Researcher: The target is ferredoxin from Enterococcaceae: MKNCQIIPERCIACGICELVAPNIFEYDDEGIVRFVLEPNAQHQFIPTSEETAVLEAYRKCPVRAIVLDK

The starting antibody Fv is: VH: EVQLVQSGAEVKKPGESLKISCKGSGYDFASYWIAWVRQMPGKGLEWMGLILALLDITRYSPSFQGQVTISADKSITTAYLQWSSLKASDTAMYYCARPLLRWTQELAYWGQGTLVTVSS VL: DIVMTQTPLSSPVTLGQPASISCRSSQSLVRRSRKNPLSWLQQRPGQPPRLLIYKASNRASGVPDRFSGSGAGTDFTLKISRVEAEDVGVYYCMQDLRFPNTFGGGTKVEIK

Folding the sequences together gives this model.
Amino acid sequence: MKNCQIIPERCIACGICELVAPNIFEYDDEGIVRFVLEPNAQHQFIPTSEETAVLEAYRKCPVRAIVLDK
Amino acid sequence: EVQLVQSGAEVKKPGESLKISCKGSGYDFASYWIAWVRQMPGKGLEWMGLILALLDITRYSPSFQGQVTISADKSITTAYLQWSSLKASDTAMYYCARPLLRWTQELAYWGQGTLVTVSS
Amino acid sequence: DIVMTQTPLSSPVTLGQPASISCRSSQSLVRRSRKNPLSWLQQRPGQPPRLLIYKASNRASGVPDRFSGSGAGTDFTLKISRVEAEDVGVYYCMQDLRFPNTFGGGTKVEIK
Repeated sequence: MKNCQIIPERCIACGICELVAPNIFEYDDEGIVRFVLEPNAQHQFIPTSEETAVLEAYRKCPVRAIVLDK
Repeated sequence: EVQLVQSGAEVKKPGESLKISCKGSGYDFASYWIAWVRQMPGKGLEWMGLILALLDITRYSPSFQGQVTISADKSITTAYLQWSSLKASDTAMYYCARPLLRWTQELAYWGQGTLVTVSS
Repeated sequence: DIVMTQTPLSSPVTLGQPASISCRSSQSLVRRSRKNPLSWLQQRPGQPPRLLIYKASNRASGVPDRFSGSGAGTDFTLKISRVEAEDVGVYYCMQDLRFPNTFGGGTKVEIK
């Protein structure tokens, strides 16, 4: 079971999260990461079909704005 | 003023290597993606890939993966497009471009282009 | 990949008359907060492309108001209200919803 947390205050507006996982992440008008389906949430369950993309976003985020549970 | 200045035209033979450049100025170069776009003679535009120099992250369109190398040098605010072995089919105009914003992809600023001609 | 289809391929226009260019995407470009990431580019003869319109309808800086964009989802239109001689060139749509980003095939606008 995969649960994903975002920490918006860490985000540096680099664009990588939406680029690699566009079904899960998007950016607000300031370039800060948020969830596509629940823009105000800080936690969301990740469907199995999106786990690879979200893992890539997690690994590539230099400021650890994406946090994954095992 | 945002500017992207590309290296000059190249005439090459098949099998030769080549590295062309795109120098950005007037903005925080490392923080914005740079895209490379190919235009074959008489044809439309093709998105090749992009690089974010700050994090040294590249993405290639699938048809260009393994065909070219995109790189950058932050210290001289320059992005590169490189071939290890040119083919005649690489003959084209090559553009670099920068998006409007750091996190978006609409290509607002364009280099003047580098014509690469590969012929026997 | 999202395929972008432009029509017509060539649009000969009398000076001062309107021109209309269509772009159709193979997938909807609508998302909840990032609606219609579609751009229009102009390429005059011998020049690099120039951004005209982004997010389907927003004019880029310095673009005359005779250029307008409209549309949503899969169908988008660029209109030139009164074509001038300097508007000759090839116009491309481009989507940036999903990587790899893709261009339409282009529409040549010329004076007849």

Modeller: All structures and binding outcomes here come from computation, not measurement.

Researcher: Numbering each chain sequentially, the first mutant is heavy p.Leu55Ala, replacing a CDR-H2 leucine that rests on target Cys14 and Pro62. Does it strengthen the predicted hold on the target?

Modeller: Yes, predicted binding strengthens, and this becomes the parent for further substitutions. Alanine only grazes target Ile16 and Lys60, but heavy Leu52 now meets target Ile16, and heavy Arg59 forms a salt bridge with target Glu56. The smaller side chain may let the loop settle better.

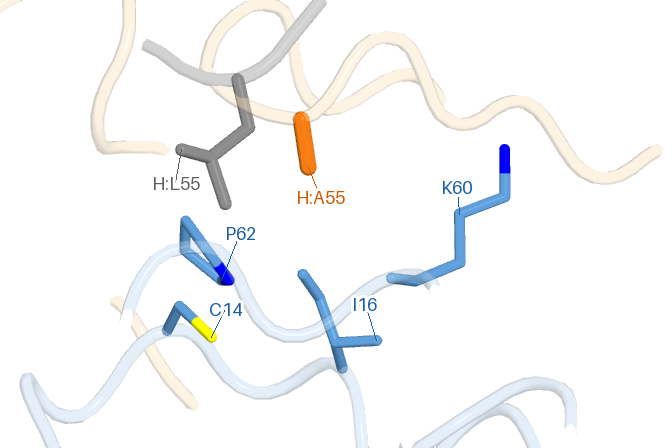
Heavy p.Leu55Ala, old side chain gray and new orange, with target Cys14, Ile16, Lys60 and Pro62 in blue. Dashes in these pictures mark polar contacts in a single prediction; the description keeps to bonds found in a majority of the models.

Researcher: Heavy Trp103 in CDR-H3 lies against target Ala13, Tyr27, Glu30 and Gly31. Light Arg32 in CDR-L1 touches target Pro39 and hydrogen-bonds to the target's Val36 backbone. How does modelled binding shift, if at all, with heavy p.Trp103Gly + light p.Arg32Gly?

Modeller: It shifts sharply downward in the prediction, with no reliable placement of the antibody. Losing the broad indole ring could explain that, but this pair cannot separate the substitutions.

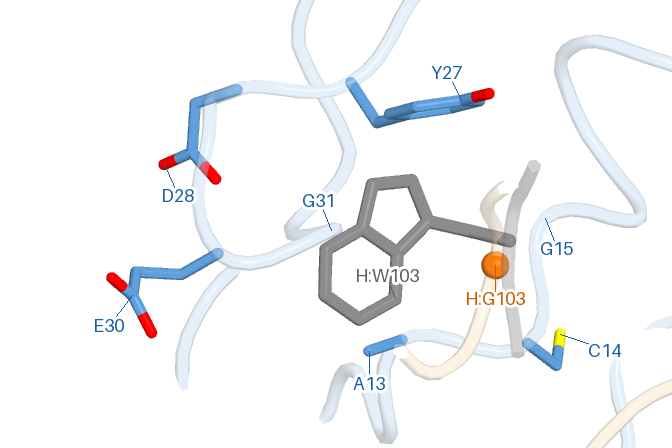
Heavy p.Trp103Gly with target Ala13, Tyr27, Glu30 and Gly31.

Researcher: Light p.Arg32Gly + p.Phe99Val changes that same arginine and a CDR-L3 phenylalanine touching target Leu19. Does it weaken or strengthen the predicted association?

Modeller: It strengthens it, giving a new parent. The glycine merely brushes target Glu26 and Val36, while the valine keeps target Leu19, which heavy Leu50 now also reaches. Less bulk may ease the fit, though neither substitution earns the credit alone.

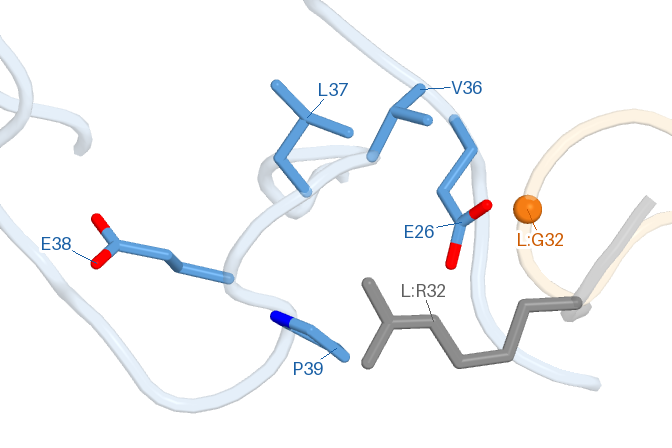
Light p.Arg32Gly with target Glu26, Val36 and Pro39.

Researcher: Heavy Trp33 in CDR-H1 hydrogen-bonds to the target's Cys14 backbone and covers its Ile16 and Leu19, the latter shared with light Val99. Is modelled complex formation favoured or disfavoured by heavy p.Trp33Tyr + light p.Val99Phe?

Modeller: Disfavoured, so the parent stays. Neither new ring keeps a stable contact, and heavy Leu52 and Ile57 leave target Ile16. The hydrophobic packing seems disturbed, by either substitution or both.

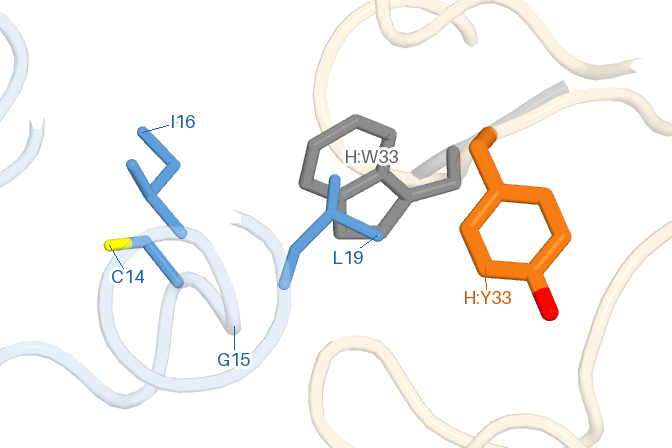
Heavy p.Trp33Tyr with target Cys14, Ile16 and Leu19.

Researcher: Imagine heavy p.Trp103Lys + light p.Ser33Tyr, replacing the tryptophan on target Ala13 and Tyr27 and a CDR-L1 serine hydrogen-bonded to target Glu26 and Arg34. How would predicted affinity compare?

Modeller: It is expected to be far below the parent's, and no dependable binding geometry emerges. Lysine lacks a flat aromatic face, and tyrosine may crowd the serine's site. Either could be responsible.

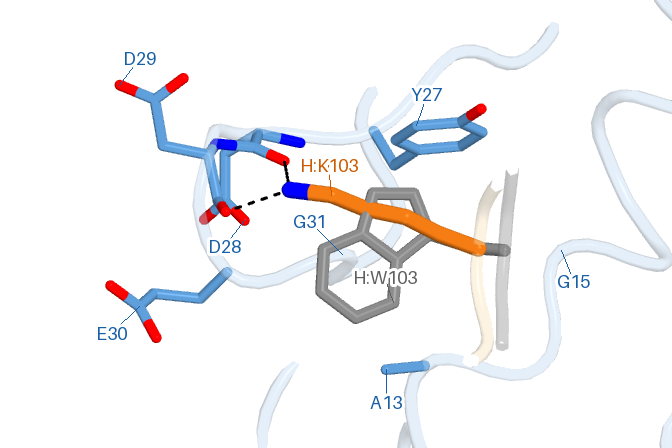
Heavy p.Trp103Lys with target Ala13, Tyr27, Glu30 and Gly31.

Researcher: Heavy p.Trp33Phe + p.Gln105Lys replaces the tryptophan on target Cys14, Ile16 and Leu19, and a CDR-H3 glutamine skimming that leucine. Does predicted recognition improve?

Modeller: No, it is about the same, and the parent stays. Phenylalanine holds no lasting contact, and lysine just grazes target Glu18 and Leu19. The contacts don't explain why losing the tryptophan's interactions is tolerated here.

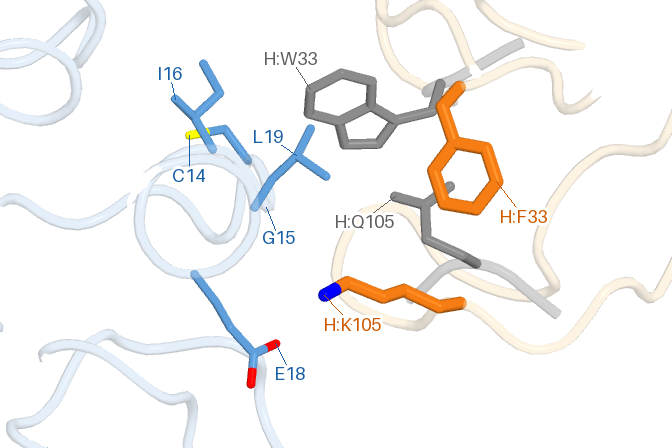
Heavy p.Trp33Phe + p.Gln105Lys with target Cys14, Ile16, Glu18 and Leu19.

Researcher: Light Arg31 in CDR-L1 leans on target Glu18 and Pro22, with a salt bridge to the first and a hydrogen bond to the second's backbone. Does light p.Arg31His strengthen the modelled hold?

Modeller: No, predicted binding stays roughly where it was, so arginine remains. Histidine keeps the hydrogen bond, and light Arg98 picks up target Pro22. The salt bridge seems dispensable, perhaps because light Arg34 also pairs with target Glu18.

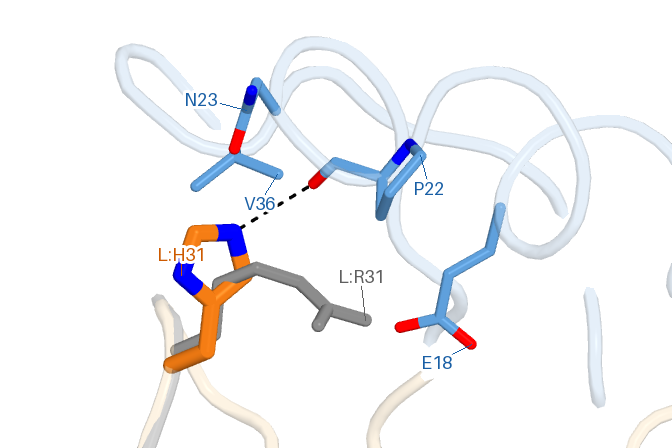
Light p.Arg31His with target Glu18 and Pro22.

Researcher: Heavy Arg59 in CDR-H2 touches target Leu19 and pairs with target Glu56, while heavy Trp103 covers the patch around target Tyr27. How does computed binding respond to heavy p.Arg59Asn + p.Trp103Arg?

Modeller: Computed binding falls steeply, and the antibody's position becomes uncertain. Removing a salt bridge and swapping an aromatic ring for a charged group are both plausible causes.

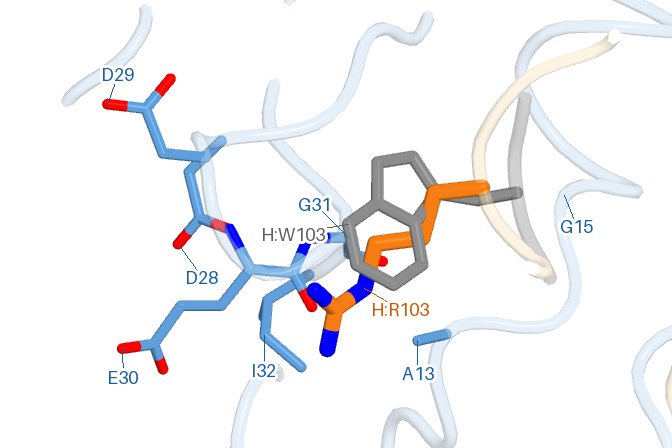
Heavy p.Trp103Arg, overlaid on the parent's pose, with target Ala13, Asp29, Glu30 and Gly31.

Researcher: Light Arg34 in CDR-L1 lies against target Glu18 in a salt bridge. Does light p.Arg34Lys weaken or strengthen the predicted association?

Modeller: It does neither appreciably, and is not kept. Lysine preserves both the packing and the salt bridge, suggesting that either positive side chain serves.

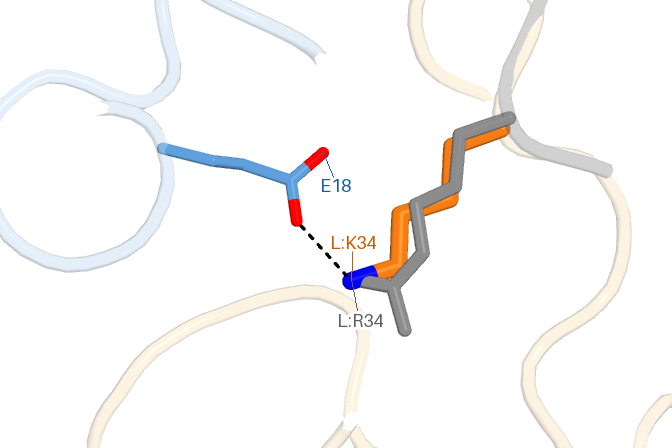
Light p.Arg34Lys with target Glu18.

Researcher: Light Ser33 hydrogen-bonds to target Glu26 and Arg34. Is modelled complex formation favoured or disfavoured by light p.Ser33Asn?

Modeller: Neither, so serine stays. Asparagine loses the side-chain hydrogen bonds, but keeps a backbone bond to target Glu26 and rests against target Arg34, which may be enough.

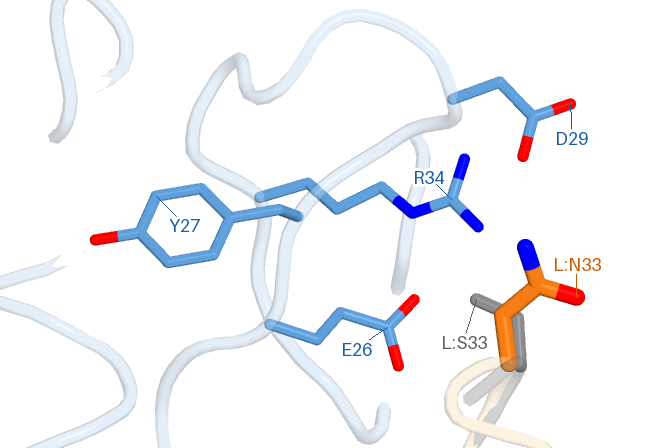
Light p.Ser33Asn with target Glu26 and Arg34.

Researcher: Heavy Arg102 in CDR-H3 touches target Ala13. If a mutant differs from the parent only by heavy p.Arg102Thr, how does its expected affinity compare?

Modeller: Expected affinity is higher, and this becomes the parent. Threonine hydrogen-bonds to the backbone of target Ala13. A short polar side chain probably suits that backbone better than a long, flexible one.

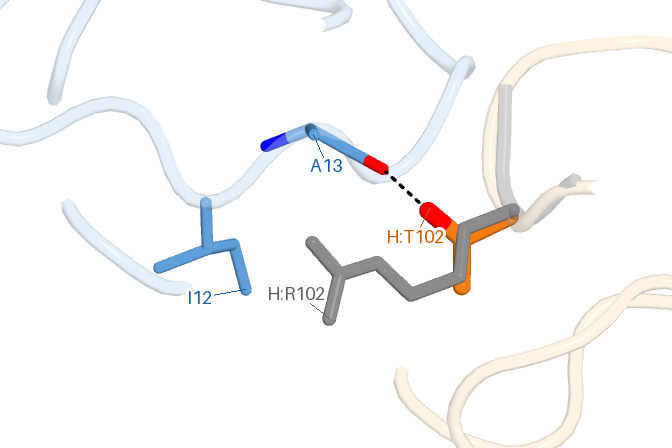
Heavy p.Arg102Thr with target Ile12 and Ala13.

Researcher: Heavy Leu54 in CDR-H2 contacts target Pro62, and light Arg98 in CDR-L3 hydrogen-bonds to target Asn23. Does heavy p.Leu54Asp + light p.Arg98Leu improve predicted recognition?

Modeller: No, predicted recognition worsens. Aspartate finds no consistent partner, the new leucine sits on target Pro22 without the hydrogen bond, and light Arg31 loses target Glu18. Charge at a nonpolar spot or the lost polar contacts could account for it.

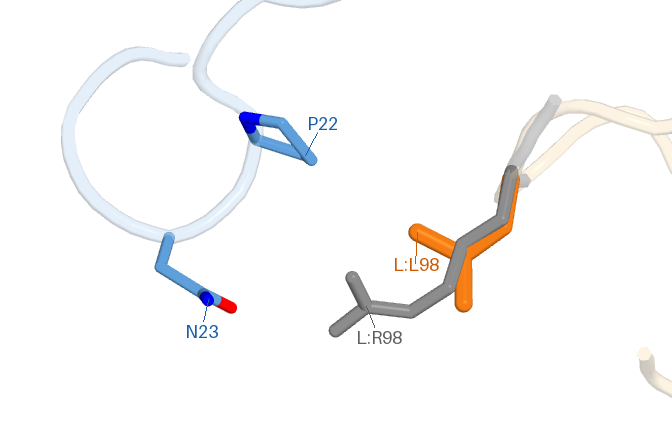
Light p.Arg98Leu with target Pro22 and Asn23.

Researcher: Heavy Ile57 in CDR-H2 touches target Ile16 and Lys60, while heavy Glu106 in CDR-H3 has no regular target partner. Does heavy p.Ile57Phe + p.Glu106Asp strengthen the modelled hold?

Modeller: Yes, modelled binding strengthens, and both are carried forward. Phenylalanine keeps those contacts and adds target Leu19 and Val20, while aspartate remains unengaged. Wider hydrophobic coverage is the likelier reason, although neither substitution is tested alone.

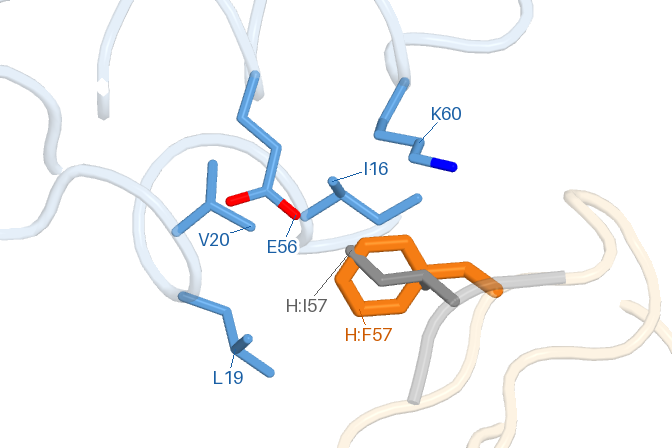
Heavy p.Ile57Phe with target Ile16, Leu19, Val20 and Lys60.

Researcher: Heavy Trp103 still lies on target Ala13, Tyr27, Glu30 and Gly31. How does predicted binding shift, if at all, with heavy p.Trp103Gly alone?

Modeller: Predicted binding drops a long way. Glycine makes a backbone-to-backbone hydrogen bond with target Ala13, but all the ring's packing disappears. This isolates the tryptophan and suggests that it is an anchor.

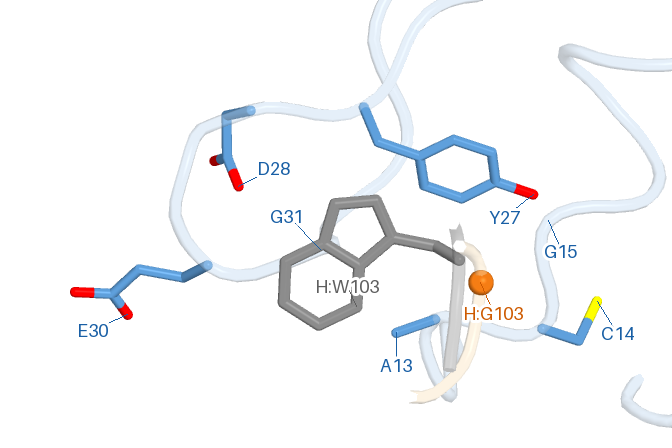
Heavy p.Trp103Gly with target Ala13, Tyr27, Glu30 and Gly31.

Researcher: Heavy p.Ala55Trp + p.Trp103Arg changes that tryptophan and the alanine now touching target Pro62. Does it weaken or strengthen the computed association?

Modeller: It weakens it greatly. The new tryptophan reaches target Ile12, Ile16 and Pro62, but arginine only skims the patch around target Tyr27, and heavy Thr102 loses its hydrogen bond. The added packing apparently cannot replace the anchor.

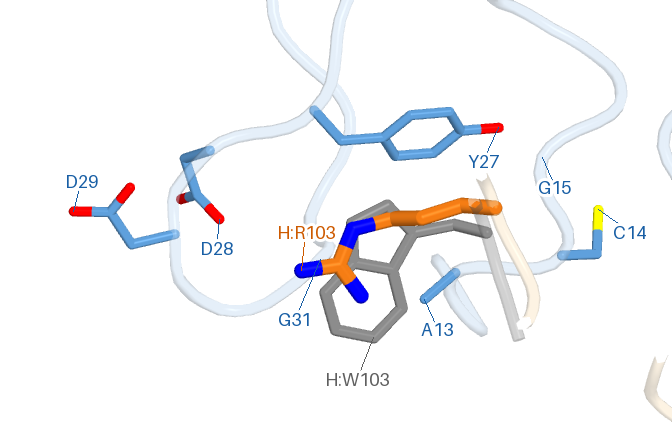
Heavy p.Trp103Arg with target Gly15, Tyr27, Asp29 and Gly31.

Researcher: Heavy p.Leu50Met + p.Trp103Tyr replaces a CDR-H2 leucine on target Leu19 and the same anchor. Is predicted complex formation favoured or disfavoured?

Modeller: Disfavoured, though less severely than in the other mutants lacking heavy Trp103. Methionine keeps target Leu19. Tyrosine retains the tryptophan's partners and adds hydrogen bonds to target Tyr27 and the target's Asp29 backbone. The contacts don't explain the decline, and either substitution may contribute.

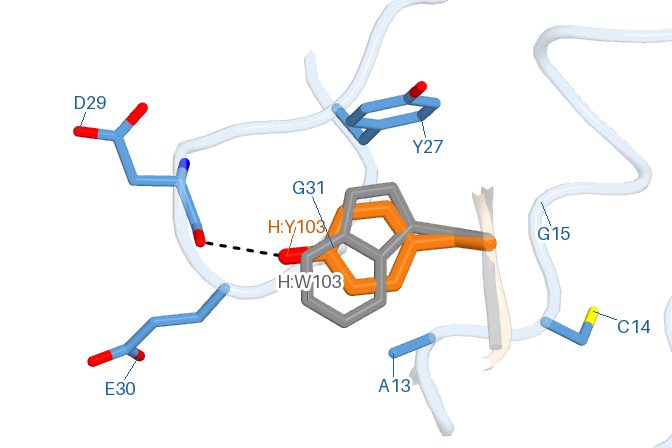
Heavy p.Trp103Tyr with target Ala13, Tyr27, Asp29, Glu30 and Gly31.

Researcher: Which design is best overall?

Modeller: The one with heavy p.Leu55Ala + p.Ile57Phe + p.Arg102Thr + p.Glu106Asp and light p.Arg32Gly + p.Phe99Val. It is predicted to bind far better than the start, with a confidently modelled interface. Its sequence is: VH: EVQLVQSGAEVKKPGESLKISCKGSGYDFASYWIAWVRQMPGKGLEWMGLILALADFTRYSPSFQGQVTISADKSITTAYLQWSSLKASDTAMYYCARPLLTWTQDLAYWGQGTLVTVSS VL: DIVMTQTPLSSPVTLGQPASISCRSSQSLVRGSRKNPLSWLQQRPGQPPRLLIYKASNRASGVPDRFSGSGAGTDFTLKISRVEAEDVGVYYCMQDLRVPNTFGGGTKVEIK

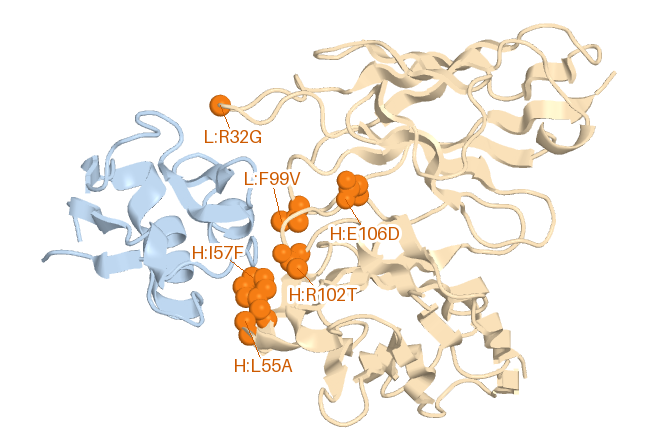
The final complex, target pale blue and binder pale orange, with side chains differing from the start as orange spheres.

Researcher: What does this target want from a binder?

Modeller: Most clearly, the predictions favour tryptophan at heavy 103, spread over target Ala13, Tyr27, Glu30 and Gly31, beside a short hydrogen-bonding threonine at heavy 102.

They also favour hydrophobic cover for target Ile16, Leu19 and Val20, supplied by heavy Trp33, Leu50, Leu52 and Phe57 and light Val99, with a small residue at heavy 55. The evidence for heavy Phe57 and light Val99 comes only from paired substitutions.

The polar contacts look more forgiving. Light Arg31 and Arg34 meet target Glu18, and light Ser33 meets target Glu26, yet histidine, lysine and asparagine, respectively, are each tolerated.

The predictions argue against glycine or a positive charge at heavy 103. More tentatively, they discourage combining an acidic residue at heavy 54 with loss of the hydrogen bond from light Arg98 to target Asn23.